Scientist: The target is the bacterial molybdopterin synthase sulfur carrier subunit.

Target sequence: MWVKVKFFASLRELMNRADARVELPEGGSVEDVWLAASDGREKPANVLAAVNMEYVDFSAPVRDGDEVAFFPPVTGG

Starting nanobody: QVQLVESGGGLVQPGGSLRLSCAASGFTSPILMMGWYRQAPGKQRELVARFNMYGSTGYADSVKGRFTISGDNAKNTVYLQMNSLKPEDTAVYYCNALAAADDDEDLSENYWGQGTQVTVSS

The structures and binding outcomes here are all computed, not measured.

Numbering each chain sequentially, what is the expected effect of the binder mutations M to S at position 53 and L to D at position 107?

Colleague: Essentially none, so the starting design remains our template. M53 in CDR2 and L107 in CDR3 give up packing on target L35 and V22, which suggests neither contact is essential here.

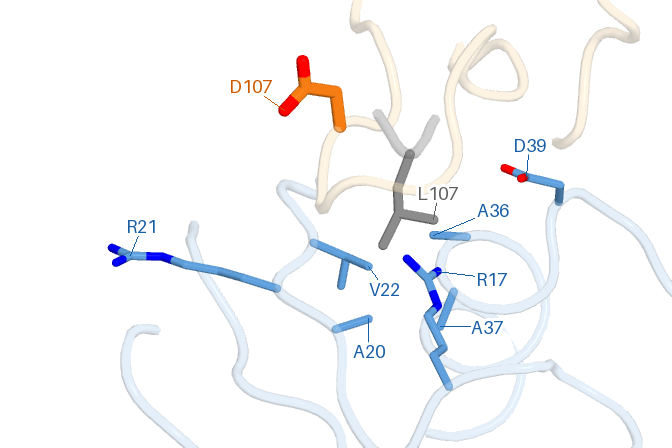
L to D at position 107 near target R21 and V22, with the old side chain gray, the new orange and target residues blue. In every panel, a dashed line is a polar contact in that particular model; only those that persist from model to model count as bonds in the text.

Scientist: Do A to Y at position 100 and N to I at position 110 strengthen binding?

Colleague: No, predicted binding stays about the same. In CDR3, Y100 meets target D39 as alanine did, while I110 trades a hydrogen bond for broader packing along target E23 to P25.

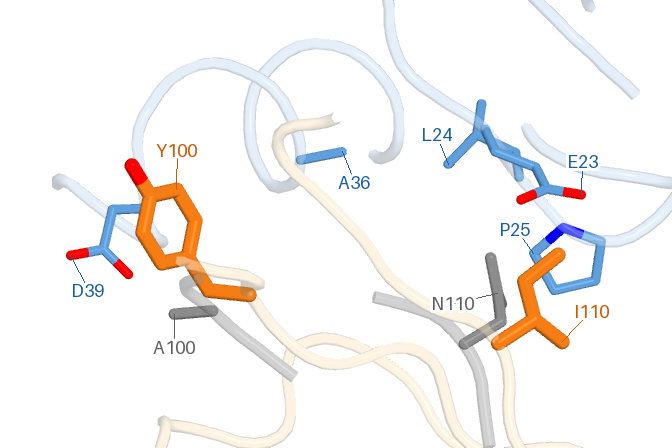
A to Y at position 100 and N to I at position 110, near target E23, P25 and D39.

Scientist: Can I order D to K at position 106 and S to K at position 108 without losing binding?

Colleague: Yes, it is predicted to hold steady. K106 finds no stable partner. K108 forms a salt bridge with target D39, perhaps offset by binder L98, N110 and W112 losing contacts.

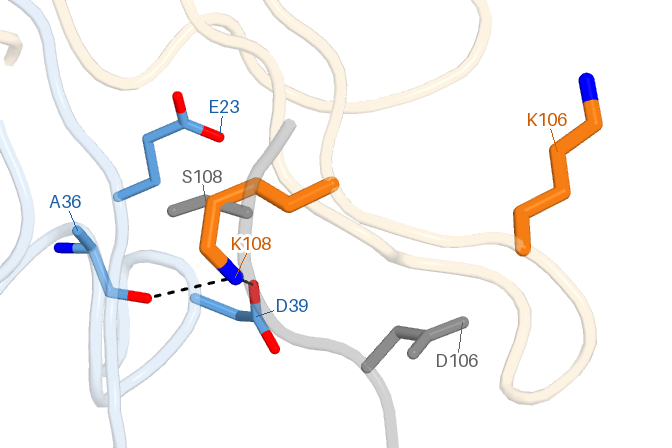
D to K at position 106 and S to K at position 108, near target A36 and D39.

Scientist: Briefly: R to E at position 50 with N to F at position 96?

Colleague: Predicted binding is severely impaired, with no reliable pose. R50 in CDR2 pairs with target D32, which could repel glutamate. Phenylalanine at the base of CDR3 might also crowd target P25.

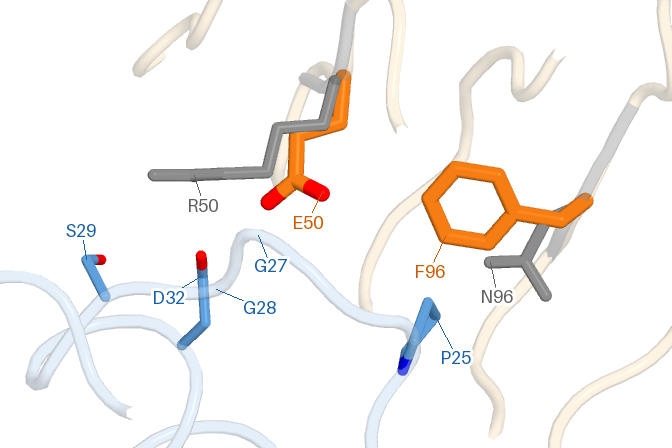
R to E at position 50 and N to F at position 96, overlaid on the template's pose near target P25 and D32.

Scientist: Would L to F at position 32 with D to H at position 106 give me a better binder?

Colleague: Yes, in the predictions, and this becomes the template. In CDR1, leucine reaches only target D39, whereas F32 also covers L35, A36 and G40. H106 packs on target W2 and R21, where aspartate only grazed D39. Either ring could supply the gain.

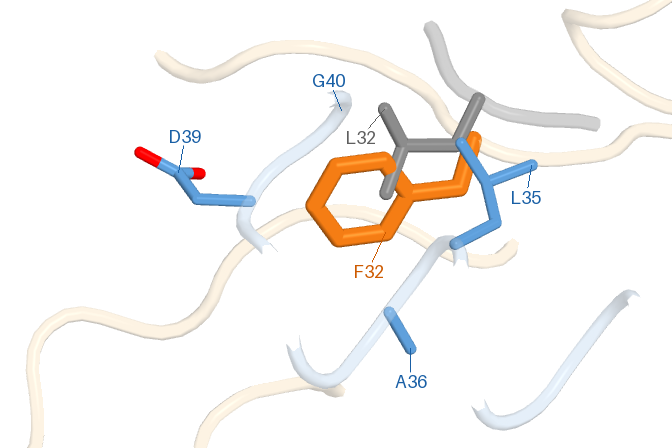
L to F at position 32, near target L35, A36, D39 and G40.

Scientist: What should I expect from N to K at position 52 and Y to F at position 54?

Colleague: Weaker predicted binding. K52 replaces hydrogen bonds to target E31 and D32 with salt bridges, but F54 lacks the hydroxyl and loses the bonds to target W34 and the R41 backbone. Charge pairing apparently cannot make up for disturbing this CDR2 network.

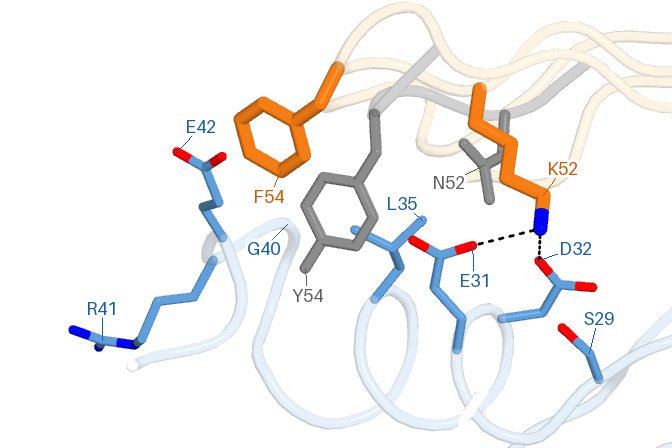
N to K at position 52 and Y to F at position 54, near target E31, D32 and R41.

Scientist: Do R to N at position 50 and H to Y at position 106 strengthen binding?

Colleague: Yes, they are predicted to, and both enter the template. N50 keeps the hydrogen bond to the target G27 backbone without the D32 salt bridge, so that bridge looks dispensable. Y106 still packs on target W2 and R21, and neighboring binder E105 gains a salt bridge with R21.

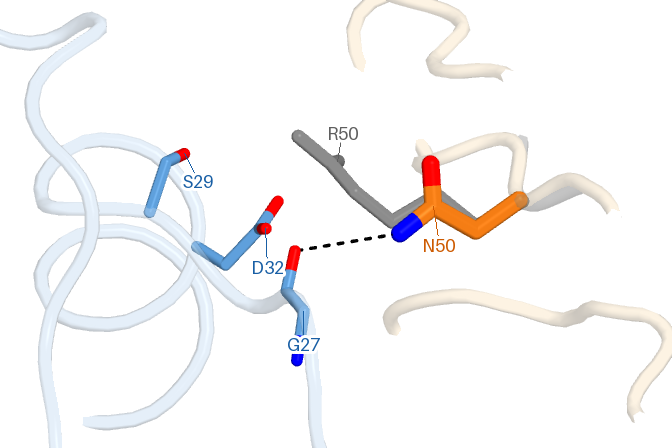
R to N at position 50, near target G27 and D32.

Scientist: Can I safely order L to G at position 98 with E to D at position 105?

Colleague: No, predicted binding drops sharply, and the pose becomes uncertain. Glycine removes the side chain resting on target L24 and P25, and the shorter aspartate may reach target R21 less well.

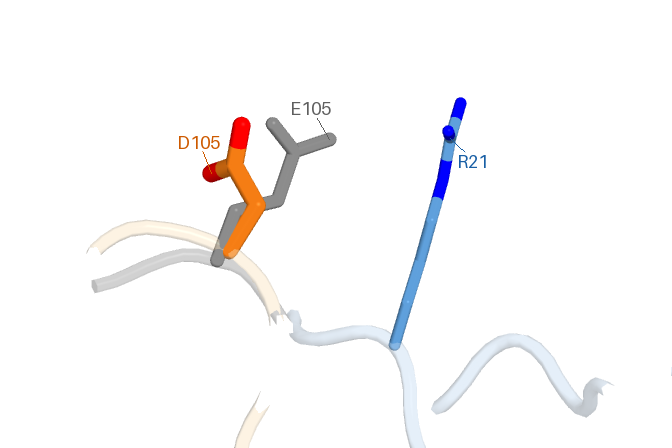
E to D at position 105, beside target R21.

Scientist: Briefly: N to L at position 96 with S to V at position 108?

Colleague: Far worse predicted binding, without a dependable pose. N96 sits against target P25, and S108 hydrogen-bonds to the target E23 backbone. Both become nonpolar and branched, and either may fit poorly.

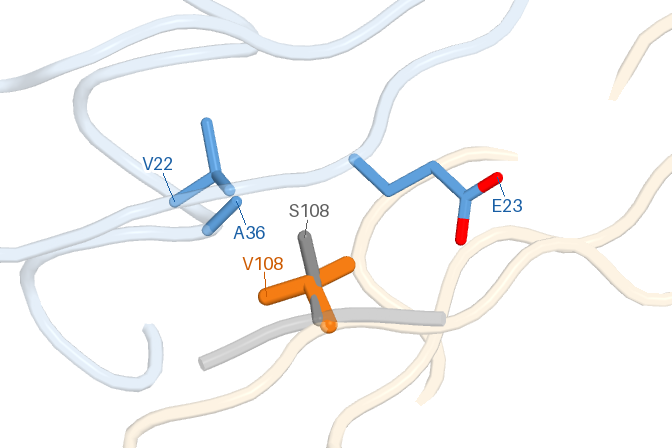
S to V at position 108, near target V22, E23 and A36.

Scientist: Would S to D at position 56 with D to S at position 104 give me a better binder?

Colleague: No, a worse one is predicted. S56 in CDR2 hydrogen-bonds to target E31, whereas aspartate puts a like charge beside it, probably causing repulsion. Position 104 also loses its backbone bond to target R17.

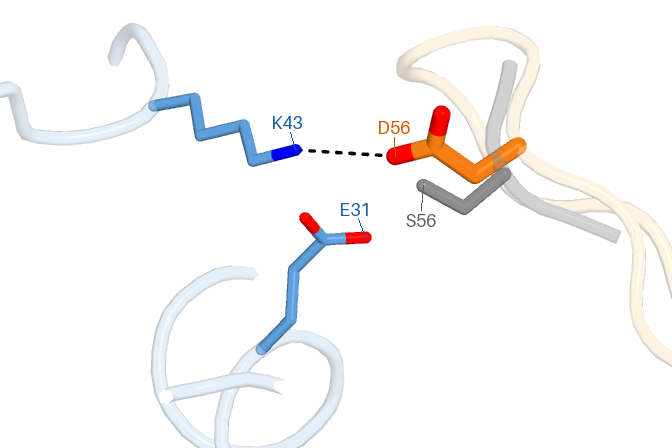
S to D at position 56, near target E31 and K43.

Scientist: What is the expected effect of S to K at position 56 and L to Y at position 98?

Colleague: Greatly diminished binding is expected, with no trustworthy pose. Lysine would complement target E31 in charge, but may be too long to replace serine. Tyrosine may overfill the space by target L24 and P25.

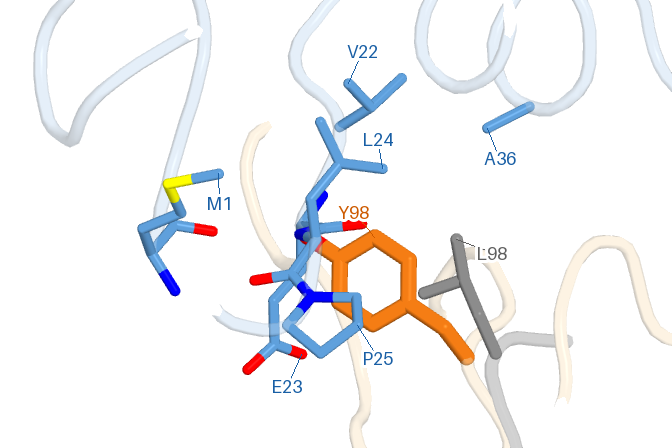
L to Y at position 98, overlaid on the template's pose near target L24 and P25.

Scientist: Do M to I at position 33 and E to D at position 109 strengthen binding?

Colleague: No, predicted binding gets much weaker. I33 in CDR1 still meets target D32, and E109 had little contact to lose, so the direct contacts hardly explain it. CDR3 may shift, since its backbone bonds to target R21 and E23 from positions 105 and 110 disappear.

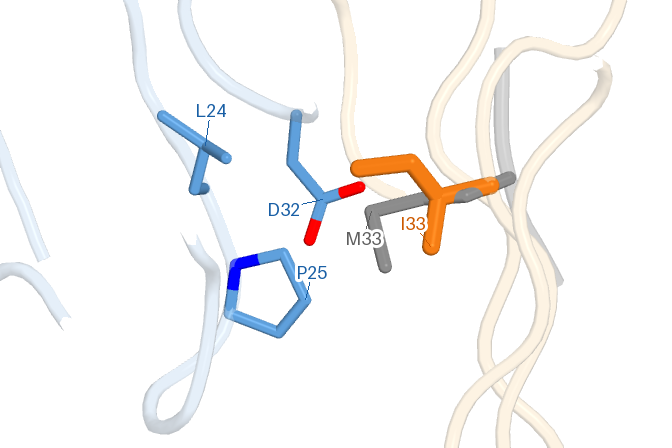
M to I at position 33, near target L24, P25 and D32.

Scientist: Can I order F to L at position 32 and Y to K at position 54 without losing binding?

Colleague: No, a steep drop is predicted, and no pose is convincing. Both rings lie on the target helix around L35, and Y54 adds hydrogen bonds. Leucine and lysine probably cannot reproduce that fit.

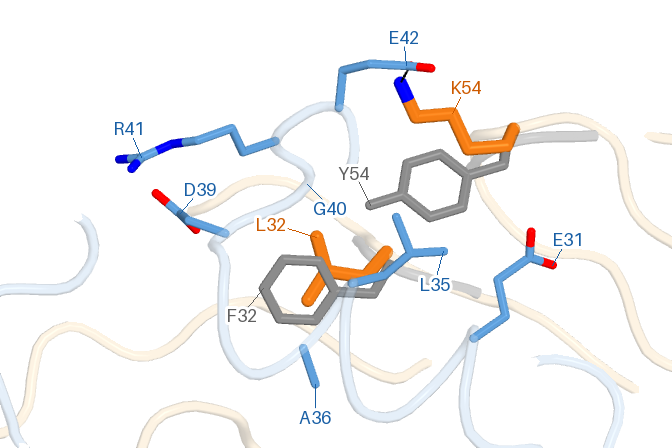
F to L at position 32 and Y to K at position 54, near target E31, L35 and D39.

Scientist: Briefly: P to R at position 30 with E to Y at position 105?

Colleague: Predicted binding improves, making this the template. Proline in CDR1 only brushes target D39, while R30 forms a salt bridge with it and bonds to its backbone. Y105 gives up the salt bridge to target R21, but keeps the backbone pairing and spreads along D19, A20 and R21. Both changes plausibly help.

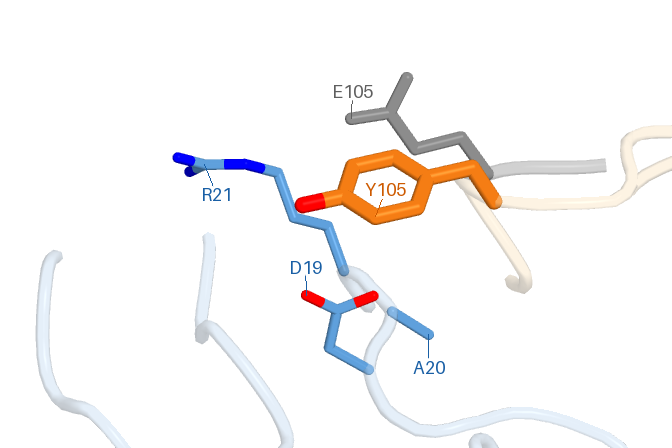
E to Y at position 105, beside target D19, A20 and R21.

Scientist: Would L to F at position 107 with S to H at position 108 give me a better binder?

Colleague: No, a far worse one is predicted, with its placement uncertain. L107 now nestles among target R17, A20 and A37, while S108 bonds to the E23 backbone. Rigid rings may not fit, although aspartate and lysine were tolerated at these positions in the starting design.

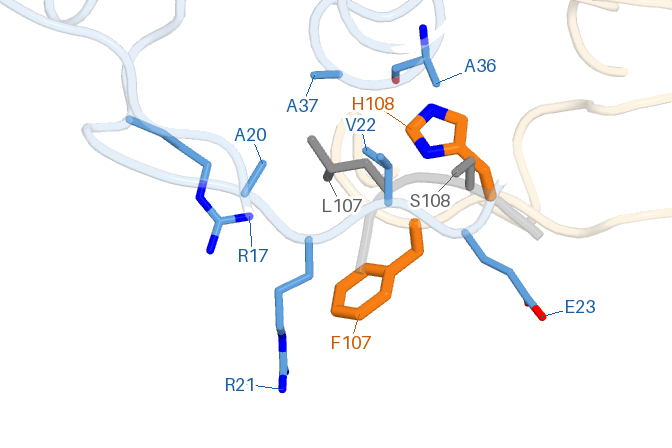
L to F at position 107 and S to H at position 108, near target A20, E23 and A37.

Scientist: What should I expect from Y to K at position 106 and N to P at position 110?

Colleague: A large predicted loss, and no reliable pose. Lysine removes the ring lying on target W2 and R21. Proline has neither the backbone NH nor the side-chain amide that N110 can offer target E23 and L24, so it probably disrupts that pairing.

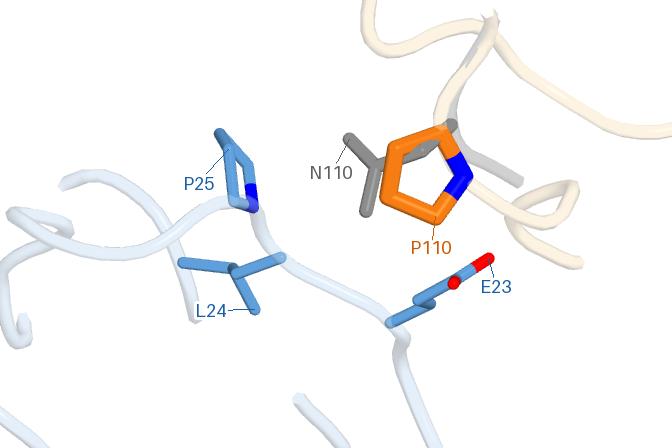
Overlaid on the template's pose, N to P at position 110, near target E23, L24 and P25.

Scientist: Do F to L at position 32 and E to Y at position 109 strengthen binding?

Colleague: No, predicted binding is much weaker. Y109 gains target W2, but L32 no longer reaches target A36, and binder N52 loses its contacts with E31, D32 and L35. Both reversions to leucine fare badly, suggesting the ring matters, though neither isolates it.

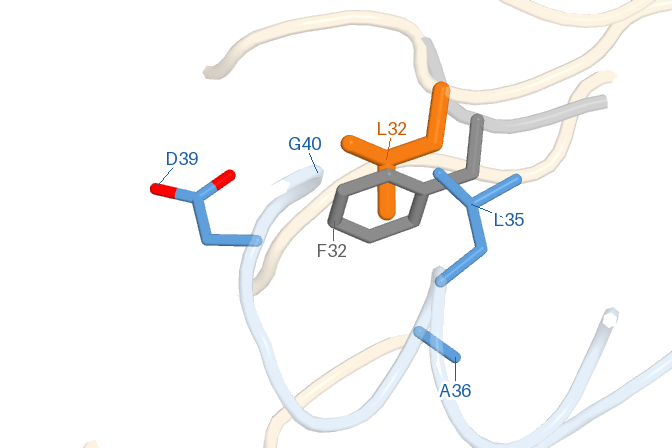
F to L at position 32, near target L35, A36 and D39.

Scientist: Which design is best overall?

Colleague: The template carrying R30, F32, N50, Y105 and Y106. It is predicted to bind far better than the start, with a confidently modelled interface.

Final sequence: QVQLVESGGGLVQPGGSLRLSCAASGFTSRIFMMGWYRQAPGKQRELVANFNMYGSTGYADSVKGRFTISGDNAKNTVYLQMNSLKPEDTAVYYCNALAAADDDYYLSENYWGQGTQVTVSS

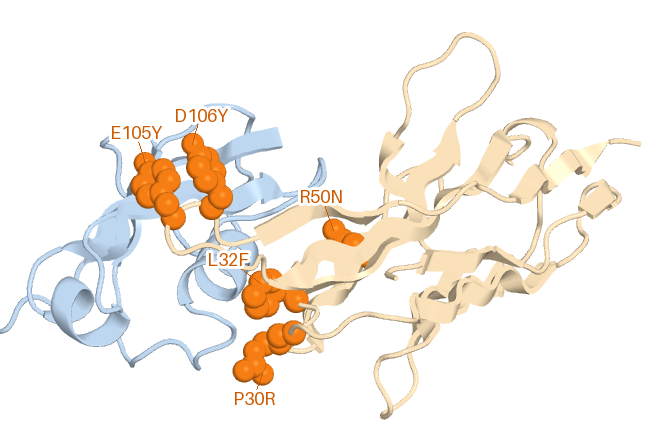
The final complex, with the target pale blue, the binder pale orange and side chains differing from the start as orange spheres.

Scientist: What does this target want from a binder?

Colleague: On the target helix, the predictions favor aromatic binder residues F32 and Y54 around L35, a positive R30 beside D39, and small polar N52 and S56 facing the acidic patch at E31 and D32. Along the target strand from D19 to L24, they favor CDR3 backbone pairing, tyrosines at 105 and 106, leucines at 98 and 107, and hydrogen bonding from S108 and N110. Binder Y37, N96 and W112 cover target P25.

They disfavor acids at 50 or 56, lysine or phenylalanine at 54, nonpolar replacements at 96, glycine or tyrosine at 98, proline at 110, and shrinking F32. Even the conservative pair I33 and D109 fares badly. Every mutation comes with a partner, so these single-position preferences remain inferences.